# Side-chain replacements in an antibody Fv against a Bordetella DUF465 protein

Target, a DUF465 domain-containing protein from Bordetella: MFPEFRDRQSTLQNNDRHFDSMCRRHSDLDQRIQNIESGRATGSSLDIEKLKKQKLYLKDRIYAILKDGG

Starting Fv, with heavy (HC) and light (LC) chains each numbered sequentially: VH: QVQLQESGPGLVKPSETLSLTCTVSGGSVSSGYYDWGWIRQPPGKGLEWIGSILVNGRAYYNPSLKSRVTISVDTSKNQFSLKMNSMTAADTAVYYCARIDIPVTDGSGHWVVAFGAYWGQGTLVTVSS VL: QSALTQPPSVSGAPGQRVAISCTGSSADVLSDSSIHWYQQLPRTAPKLLIYGGSNRPSGVPDRFSGSQSGTSASLVITGLQPEDEADYFCQSFDVSVITSVFGTGTKVTVL

Here is the predicted structure of the unmutated complex.
Amino acid sequence: MFPEFRDRQSTLQNNDRHFDSMCRRHSDLDQRIQNIESGRATGSSLDIEKLKKQKLYLKDRIYAILKDGG
Amino acid sequence: QVQLQESGPGLVKPSETLSLTCTVSGGSVSSGYYDWGWIRQPPGKGLEWIGSILVNGRAYYNPSLKSRVTISVDTSKNQFSLKMNSMTAADTAVYYCARIDIPVTDGSGHWVVAFGAYWGQGTLVTVSS
Amino acid sequence: QSALTQPPSVSGAPGQRVAISCTGSSADVLSDSSIHWYQQLPRTAPKLLIYGGSNRPSGVPDRFSGSQSGTSASLVITGLQPEDEADYFCQSFDVSVITSVFGTGTKVTVL
């Protein structure tokens, strides 16, 4: 997700359950979007838009934590 | 400990713009663990979420207010602010700023996004000609 | 449109039990989010009472309890005390549009 923070992200995921939960939710949302866009799952363009908003919200929070050092 | 304090005018004329600032002390608006929000309550009525902002400047707004609201953050002053255009008598309310805890999921996959323990004391804004 | 509906008022005598419901208008937007509860004493800011459906912050008496199922939640006050006379609001997060939603509010009257 953020290559420059890969080691820091791994460390935080092991030691911060809230941070780990956000990263896992982001990955799940990403997979759900890919499945709809590829036709492997049913979903409208509105469904994708809603999922992308959730994903962006989590990405912004994850980045802010990684950049700030916690 | 963290404290939030609203500041701004208590009286606004109809059609003018409200500007409020929330000053944070004992903590940092730059923390990635928190969002920062504005809530209002008309006298004798319920709470209405106005909007929230992340430290990167991305804001989220109540759809009913979105067209006339701007929330901003100033990390150098440790403040976040509310601007609301085209004020009317219906906008007379107590305005609160508050800290939003990080969005977490519990073990069941539910989102847990709540206003925590830190609210400002509120400031009454009256819209009157 | 997301909304959280509460009864306008409930009442009880000291020592009795009261319950406040909080019901979402959309099952698919509020079923993924926990319901939180706030107590608001007159002329004060709201105070977090219950978060994550059922958790009490430090300092909140155990006579306050919360539960949640689907898009519906309940706050229960047992052993009602005169100081419990206040307004109570539920709140949740609409994940589909990244917004916070407060309930309509309930006035608790202690008889």

All structures and binding effects here are model predictions, not experimental findings.

## Design 1: HC S31A and V104T

HC S31A with V104T leaves the predicted hold on the target about as it was, so the starting Fv remains the reference. HC Ala31 grazes target Asp68 as serine did. HC Thr104, similar in shape to valine, still rests against target His18.

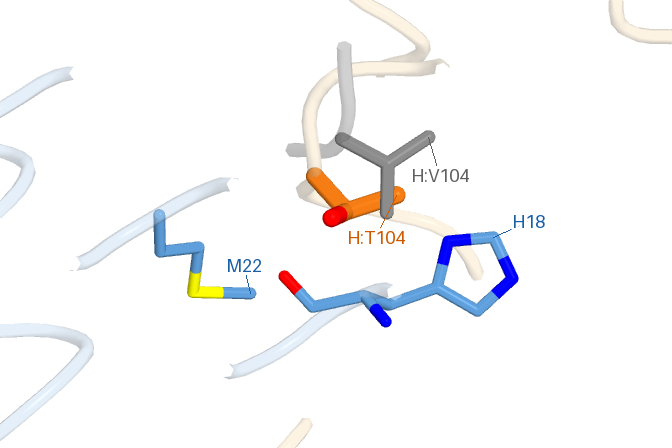
HC V104T near target His18 and Met22, with the old side chain gray, the new one orange and target residues blue. These views use one predicted model apiece and draw its polar contacts as dashes; the text follows the consensus of the predictions, so the two can differ.

## Design 2: HC G32N, Y34G, L54I and Y60H

According to the structural model, these four replacements decrease binding. In the reference, HC Leu54 and Tyr60 lie against target Tyr57, and the HC Gly32 backbone hydrogen-bonds to target Arg61. The variant cannot be placed reliably, so its contacts offer no explanation.

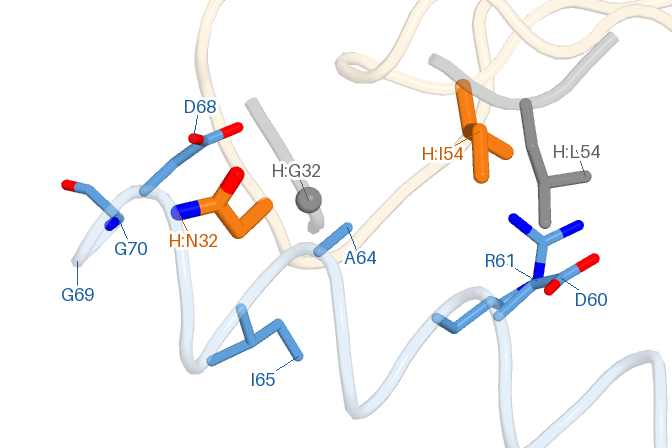
HC G32N and L54I, with target residues including Asp60, Arg61 and Ile65.

## Design 3: HC Y34E and LC F93W

This pair within the binding region is predicted to disfavor binding. HC Tyr34 only brushes target Arg61, while LC Phe93 meets target Tyr57. Tryptophan might crowd that spot, but the new complex is too uncertain to tell.

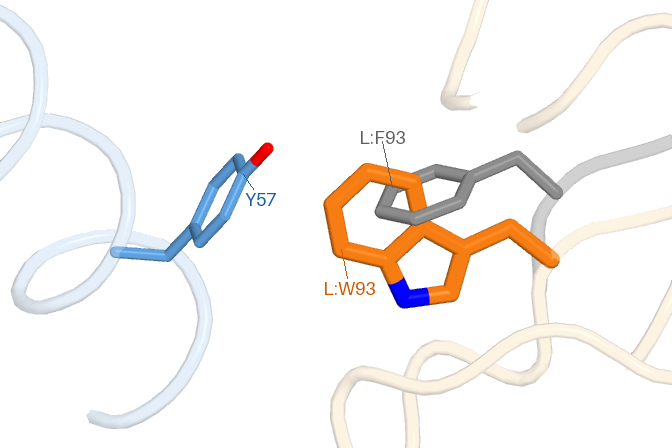
LC F93W beside target Tyr57.

## Design 4: HC L54F and I102F

What HC L54F and I102F do, basically, is boost predicted binding. HC Phe54 gives up leucine's contact with target Tyr57, keeps Asp60 and reaches Arg61 and Ala64. HC Phe102 settles against target Leu58 and Arg61, where isoleucine merely skimmed Met22.

The broad rings probably bury more surface, outweighing a lost hydrogen bond between the HC Gly32 backbone and target Arg61. This design becomes the reference.

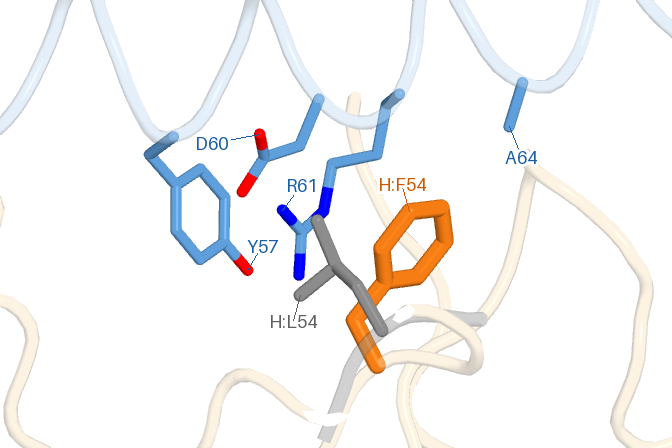
HC L54F among target Tyr57, Asp60, Arg61 and Ala64.

## Design 5: LC S96N and V97I

LC S96N with V97I leaves the modelled hold tighter than the reference's, and both are carried forward. LC Asn96 lies against target Lys50 just as serine did, and LC position 97 has no lasting target contact either way. The contacts do not explain the gain.

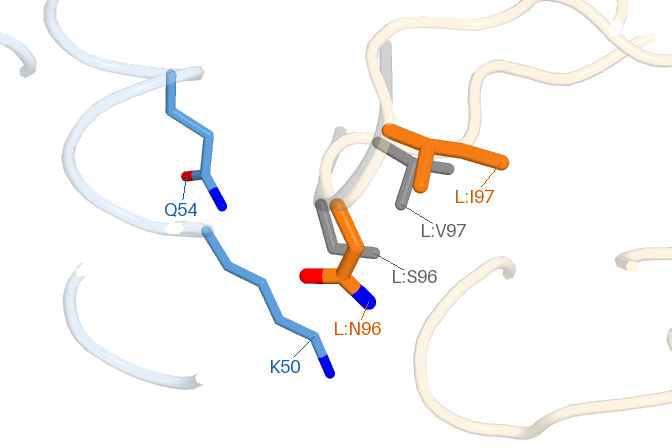
LC S96N and V97I with target Lys50 and Gln54.

## Design 6: HC Y33M, V104T and H110F, with LC V95S

In the structural model, these replacements greatly decrease binding. HC Tyr33 hydrogen-bonds to target Asp16, whereas methionine, lacking the hydroxyl, only leans on target His18 and Ile65. HC Thr104 hardly reaches target His18, and HC Phe110 and the Gly109 backbone lose touch with target Arg25. LC Ser95 still meets target Gln54. The lost polar contacts are plausible causes.

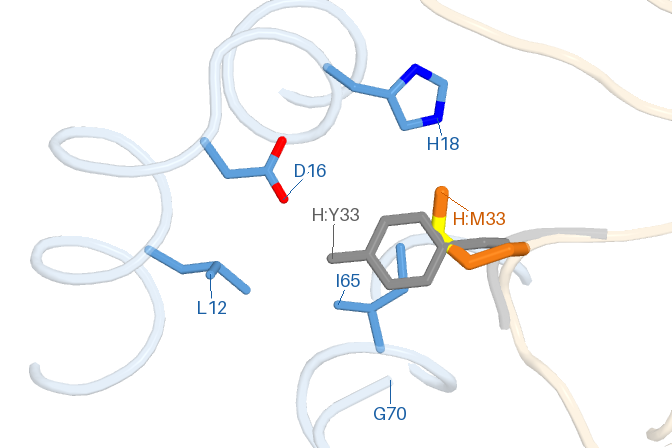
HC Y33M with target Asp16, His18, Ile65 and Gly70.

## Design 7: HC Y33F, R58K, V104T and H110T

These replacements in the binding loops disfavor binding in the model. HC Phe33 finds target His18 and Met22 but cannot hydrogen-bond to Asp16. HC Lys58 keeps arginine's charge yet loses its salt bridge to target Asp60, and HC Thr110 makes no lasting contact. A new hydrogen bond from the HC Thr104 backbone to target His18 apparently cannot compensate. Even conservative replacements can remove a specific interaction.

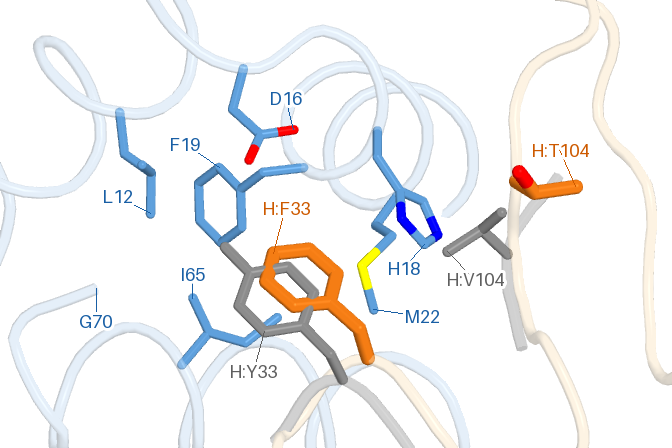
HC Y33F and V104T with target Asp16, His18, Met22 and Ile65.

## Design 8: HC D35P and G109S

The basic effect of HC D35P and G109S is to reduce computed binding. HC Asp35 forms a salt bridge with target Arg61 and a hydrogen bond with Tyr57; proline supplies only nonpolar contact with Arg61. HC Ser109 loses glycine's backbone hydrogen bond to target Arg25. Either loss could be responsible.

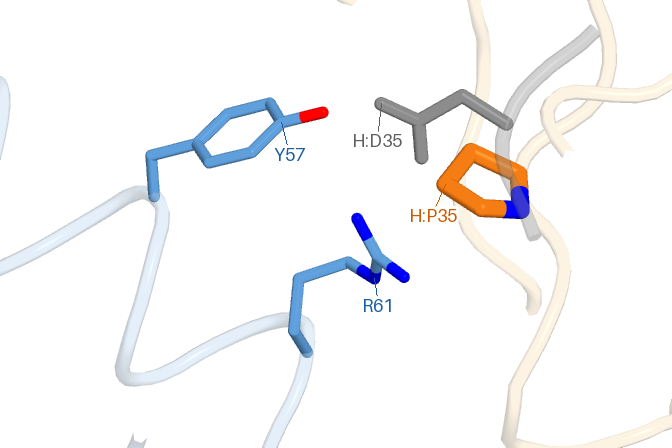
HC D35P beside target Tyr57 and Arg61.

## Design 9: HC F54L and R58N

HC F54L with R58N leaves the predicted grip much looser than the reference's. HC Leu54 returns to target Tyr57, abandoning Asp60, Arg61 and Ala64. HC Asn58 trades the salt bridge to target Asp60 for a hydrogen bond, while HC Asn56 loses its own bond there. This patch seems to prefer a broad ring and a positive charge.

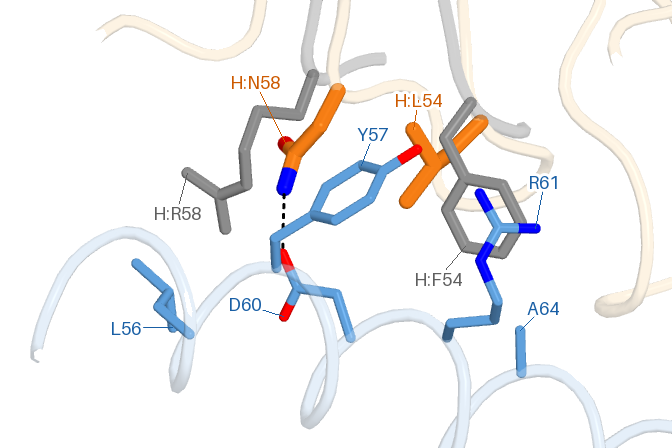
HC F54L and R58N with target Leu56, Tyr57, Asp60, Arg61 and Ala64.

## Design 10: HC Y33L and LC N96W

According to the model, this pair sharply decreases binding. HC Leu33 loses tyrosine's contacts with target Asp16 and Gly70 and scarcely reaches Ile65. LC Trp96 keeps target Lys50 and adds Leu51. Losing the bond to target Asp16 is again a likely cost, though the bulky tryptophan may contribute.

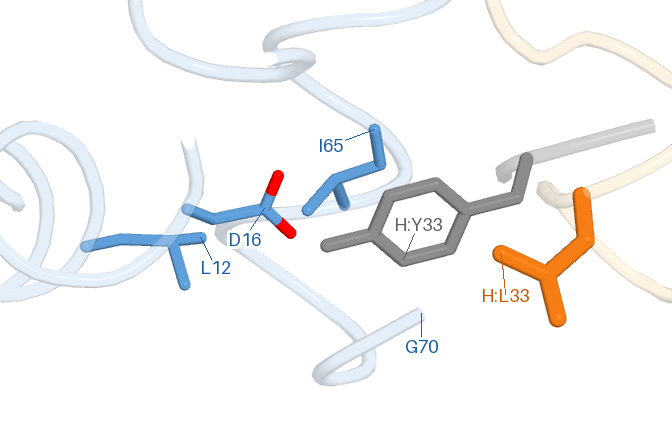
HC Y33L with target Leu12, Asp16, Ile65 and Gly70.

## Design 11: HC Y33R, P103Y, D106T and V112L

These replacements within the binding region are predicted to favor binding, and all four enter the reference. HC Arg33 turns the hydrogen bond with target Asp16 into a salt bridge while still lying against Ile65. HC Tyr103 meets target His18 and HC Thr106 meets target Ser21, where their predecessors had no stable contact. HC position 112 stays off the target. Charge pairing and added packing may both help, but their shares cannot be separated.

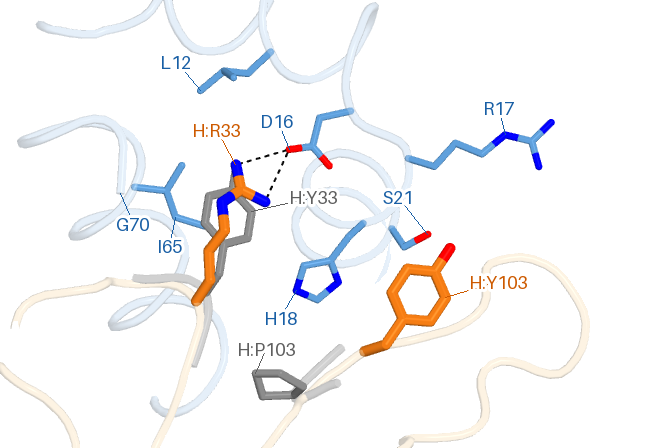
HC Y33R and P103Y with target Asp16, His18, Ser21 and Ile65.

## Design 12: HC R58H, F102Q, Y103Q and V104T

What this set does, in essence, is reduce expected binding. In the reference, HC Phe102 nestles among target His18, Met22, Tyr57, Leu58 and Arg61; glutamine retains only the backbone hydrogen bond to His18. The shorter HC His58 loses the salt bridge to target Asp60. These losses probably dominate, although HC Gln103 still meets target His18 and HC Thr104 adds hydrogen bonds to target Ser21 and Met22.

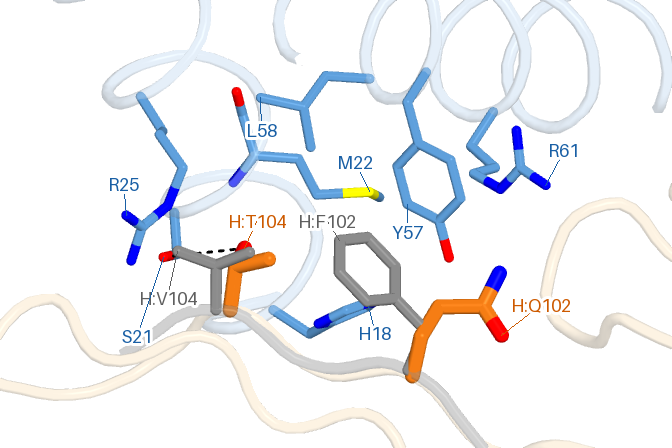
HC V104T and F102Q with target His18, Ser21, Met22, Tyr57 and Leu58.

## Design 13: HC R33D, Y60S, F102I and Y103F

Together, these replacements leave the computed hold far looser than the reference's. No dependable structure emerges, so the reasons are conjecture. HC Asp33 would put a negative charge near target Asp16, and HC Ser60 and Ile102 remove rings that rest on target Tyr57.

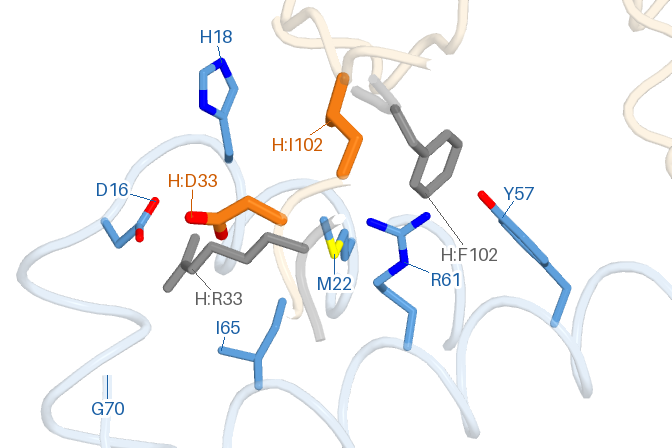
HC F102I and R33D with target Asp16, His18, Met22, Tyr57 and Arg61.

## Design 14: HC H110Y and LC G53S

According to the structural model, HC H110Y with LC G53S leaves binding essentially unaffected, and neither is kept. HC His110 only grazes target Arg25, and tyrosine makes no persistent contact. LC position 53 stays off the target throughout, so there is probably little to gain or lose.

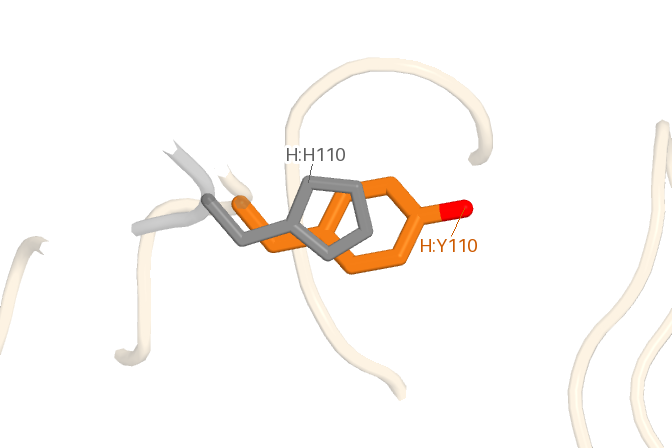
HC H110Y, with no target residue near enough to draw.

## Design 15: HC D35I, F54M, R58L and V104Y

This combination in the binding loops strongly disfavors modelled binding. HC Ile35 and Leu58 still touch target Arg61 and Asp60, respectively, but cannot form the old salt bridges. HC Met54 exchanges target Ala64 for Tyr57. HC Tyr104 leaves target Ser21 and Arg25 for Met22, which HC Phe102 no longer reaches. Covering charged groups with nonpolar side chains is a likely penalty.

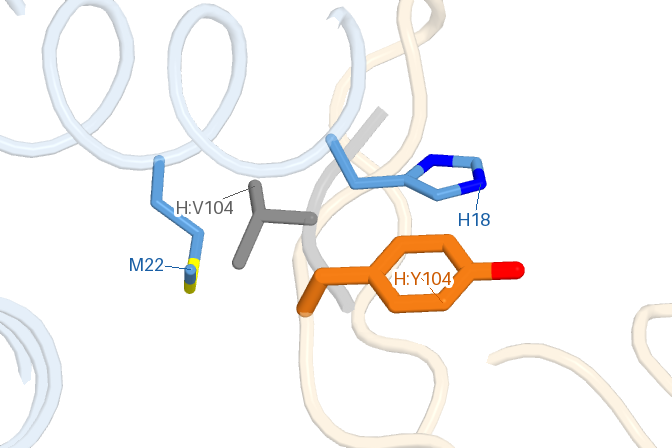
HC V104Y near target His18 and Met22, with the old binder laid onto the new pose.

## Design 16: HC F54D, R58Y, Y60I and S108L

What these replacements do is cut predicted binding steeply. HC Asp54 loses the ring's packing and brings a negative charge toward target Asp60. HC Tyr58 and Ile60 let go of target Leu56, Asp60 and Tyr57, and HC Leu108 loses serine's faint touch on target Arg25. With the HC Asn56 hydrogen bond also gone, the second heavy-chain loop largely disengages, which probably explains the drop.

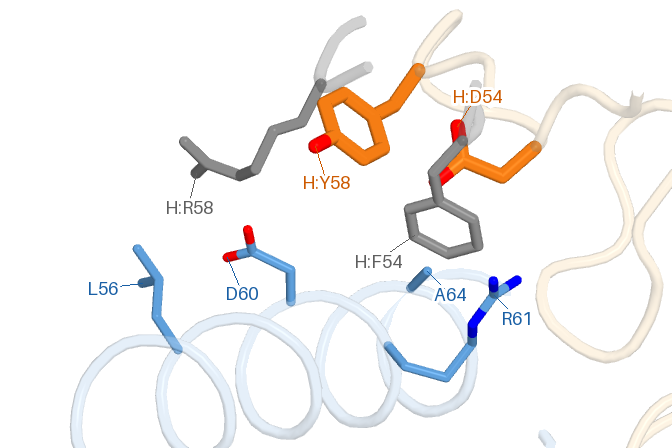
HC F54D and R58Y with target Leu56, Asp60, Arg61 and Ala64.

## Design 17: HC N56D and Y103Q

HC N56D with Y103Q leaves the predicted hold looser than the reference's. HC Asn56 hydrogen-bonds to target Asp60, whereas the similarly shaped aspartate sets two negative charges side by side. HC Gln103 keeps tyrosine's contact with target His18, making repulsion the likelier, though unproven, cause.

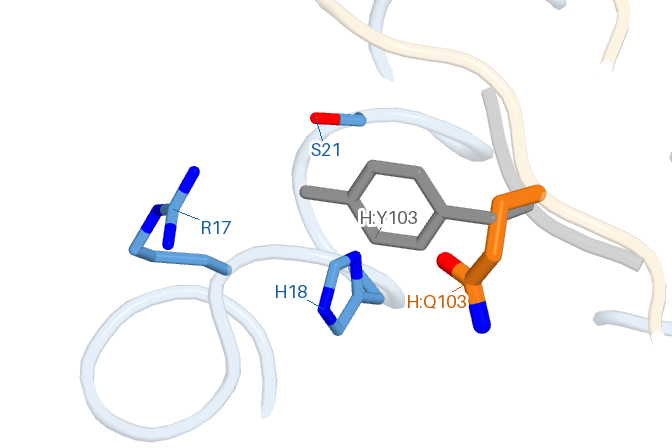
HC Y103Q with target Arg17, His18 and Ser21.

## The resulting Fv

Design 11 is the best overall, with predicted binding far stronger than that of the starting Fv. It carries HC Y33R, L54F, I102F, P103Y, D106T and V112L, plus LC S96N and V97I.

Its sequence: VH: QVQLQESGPGLVKPSETLSLTCTVSGGSVSSGRYDWGWIRQPPGKGLEWIGSIFVNGRAYYNPSLKSRVTISVDTSKNQFSLKMNSMTAADTAVYYCARIDFYVTTGSGHWLVAFGAYWGQGTLVTVSS VL: QSALTQPPSVSGAPGQRVAISCTGSSADVLSDSSIHWYQQLPRTAPKLLIYGGSNRPSGVPDRFSGSQSGTSASLVITGLQPEDEADYFCQSFDVNIITSVFGTGTKVTVL

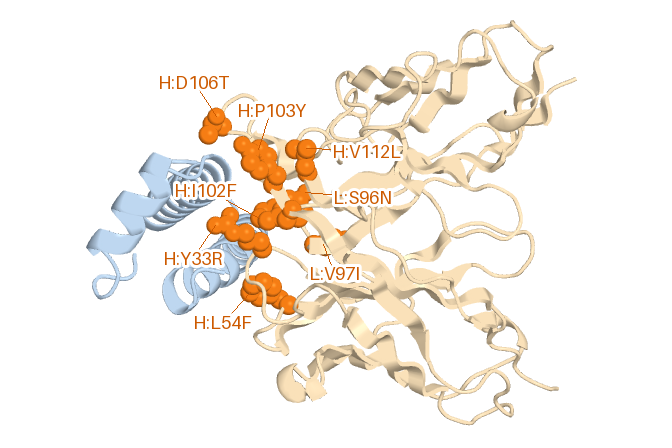
The whole final complex, with the target pale blue, the binder pale orange and side chains that differ from the start as orange spheres.

## What this target wants from a binder

The predictions favor complementary partners for the target's charges: HC Arg33 for target Asp16, HC Asp35 for target Arg61, and HC Arg58 with the neutral hydrogen-bond donor HC Asn56 for target Asp60.

They also favor aromatic rings against the helices. HC Phe54 covers target Asp60, Arg61 and Ala64, while HC Phe102 spans from target His18 and Met22 to Tyr57, Leu58 and Arg61. HC Tyr60, HC Trp111 and the aliphatic LC Ile98 gather around target Tyr57. HC Tyr103, Val104, Thr106 and the Gly109 backbone line the target helix from His18 to Arg25.

The predictions argue against acidic residues at HC 33, 54 or 56, nonpolar residues in place of the charged partners, and giving up the rings at HC 54, 60 or 102. Because every design changes several residues at once, each single-position preference remains an inference.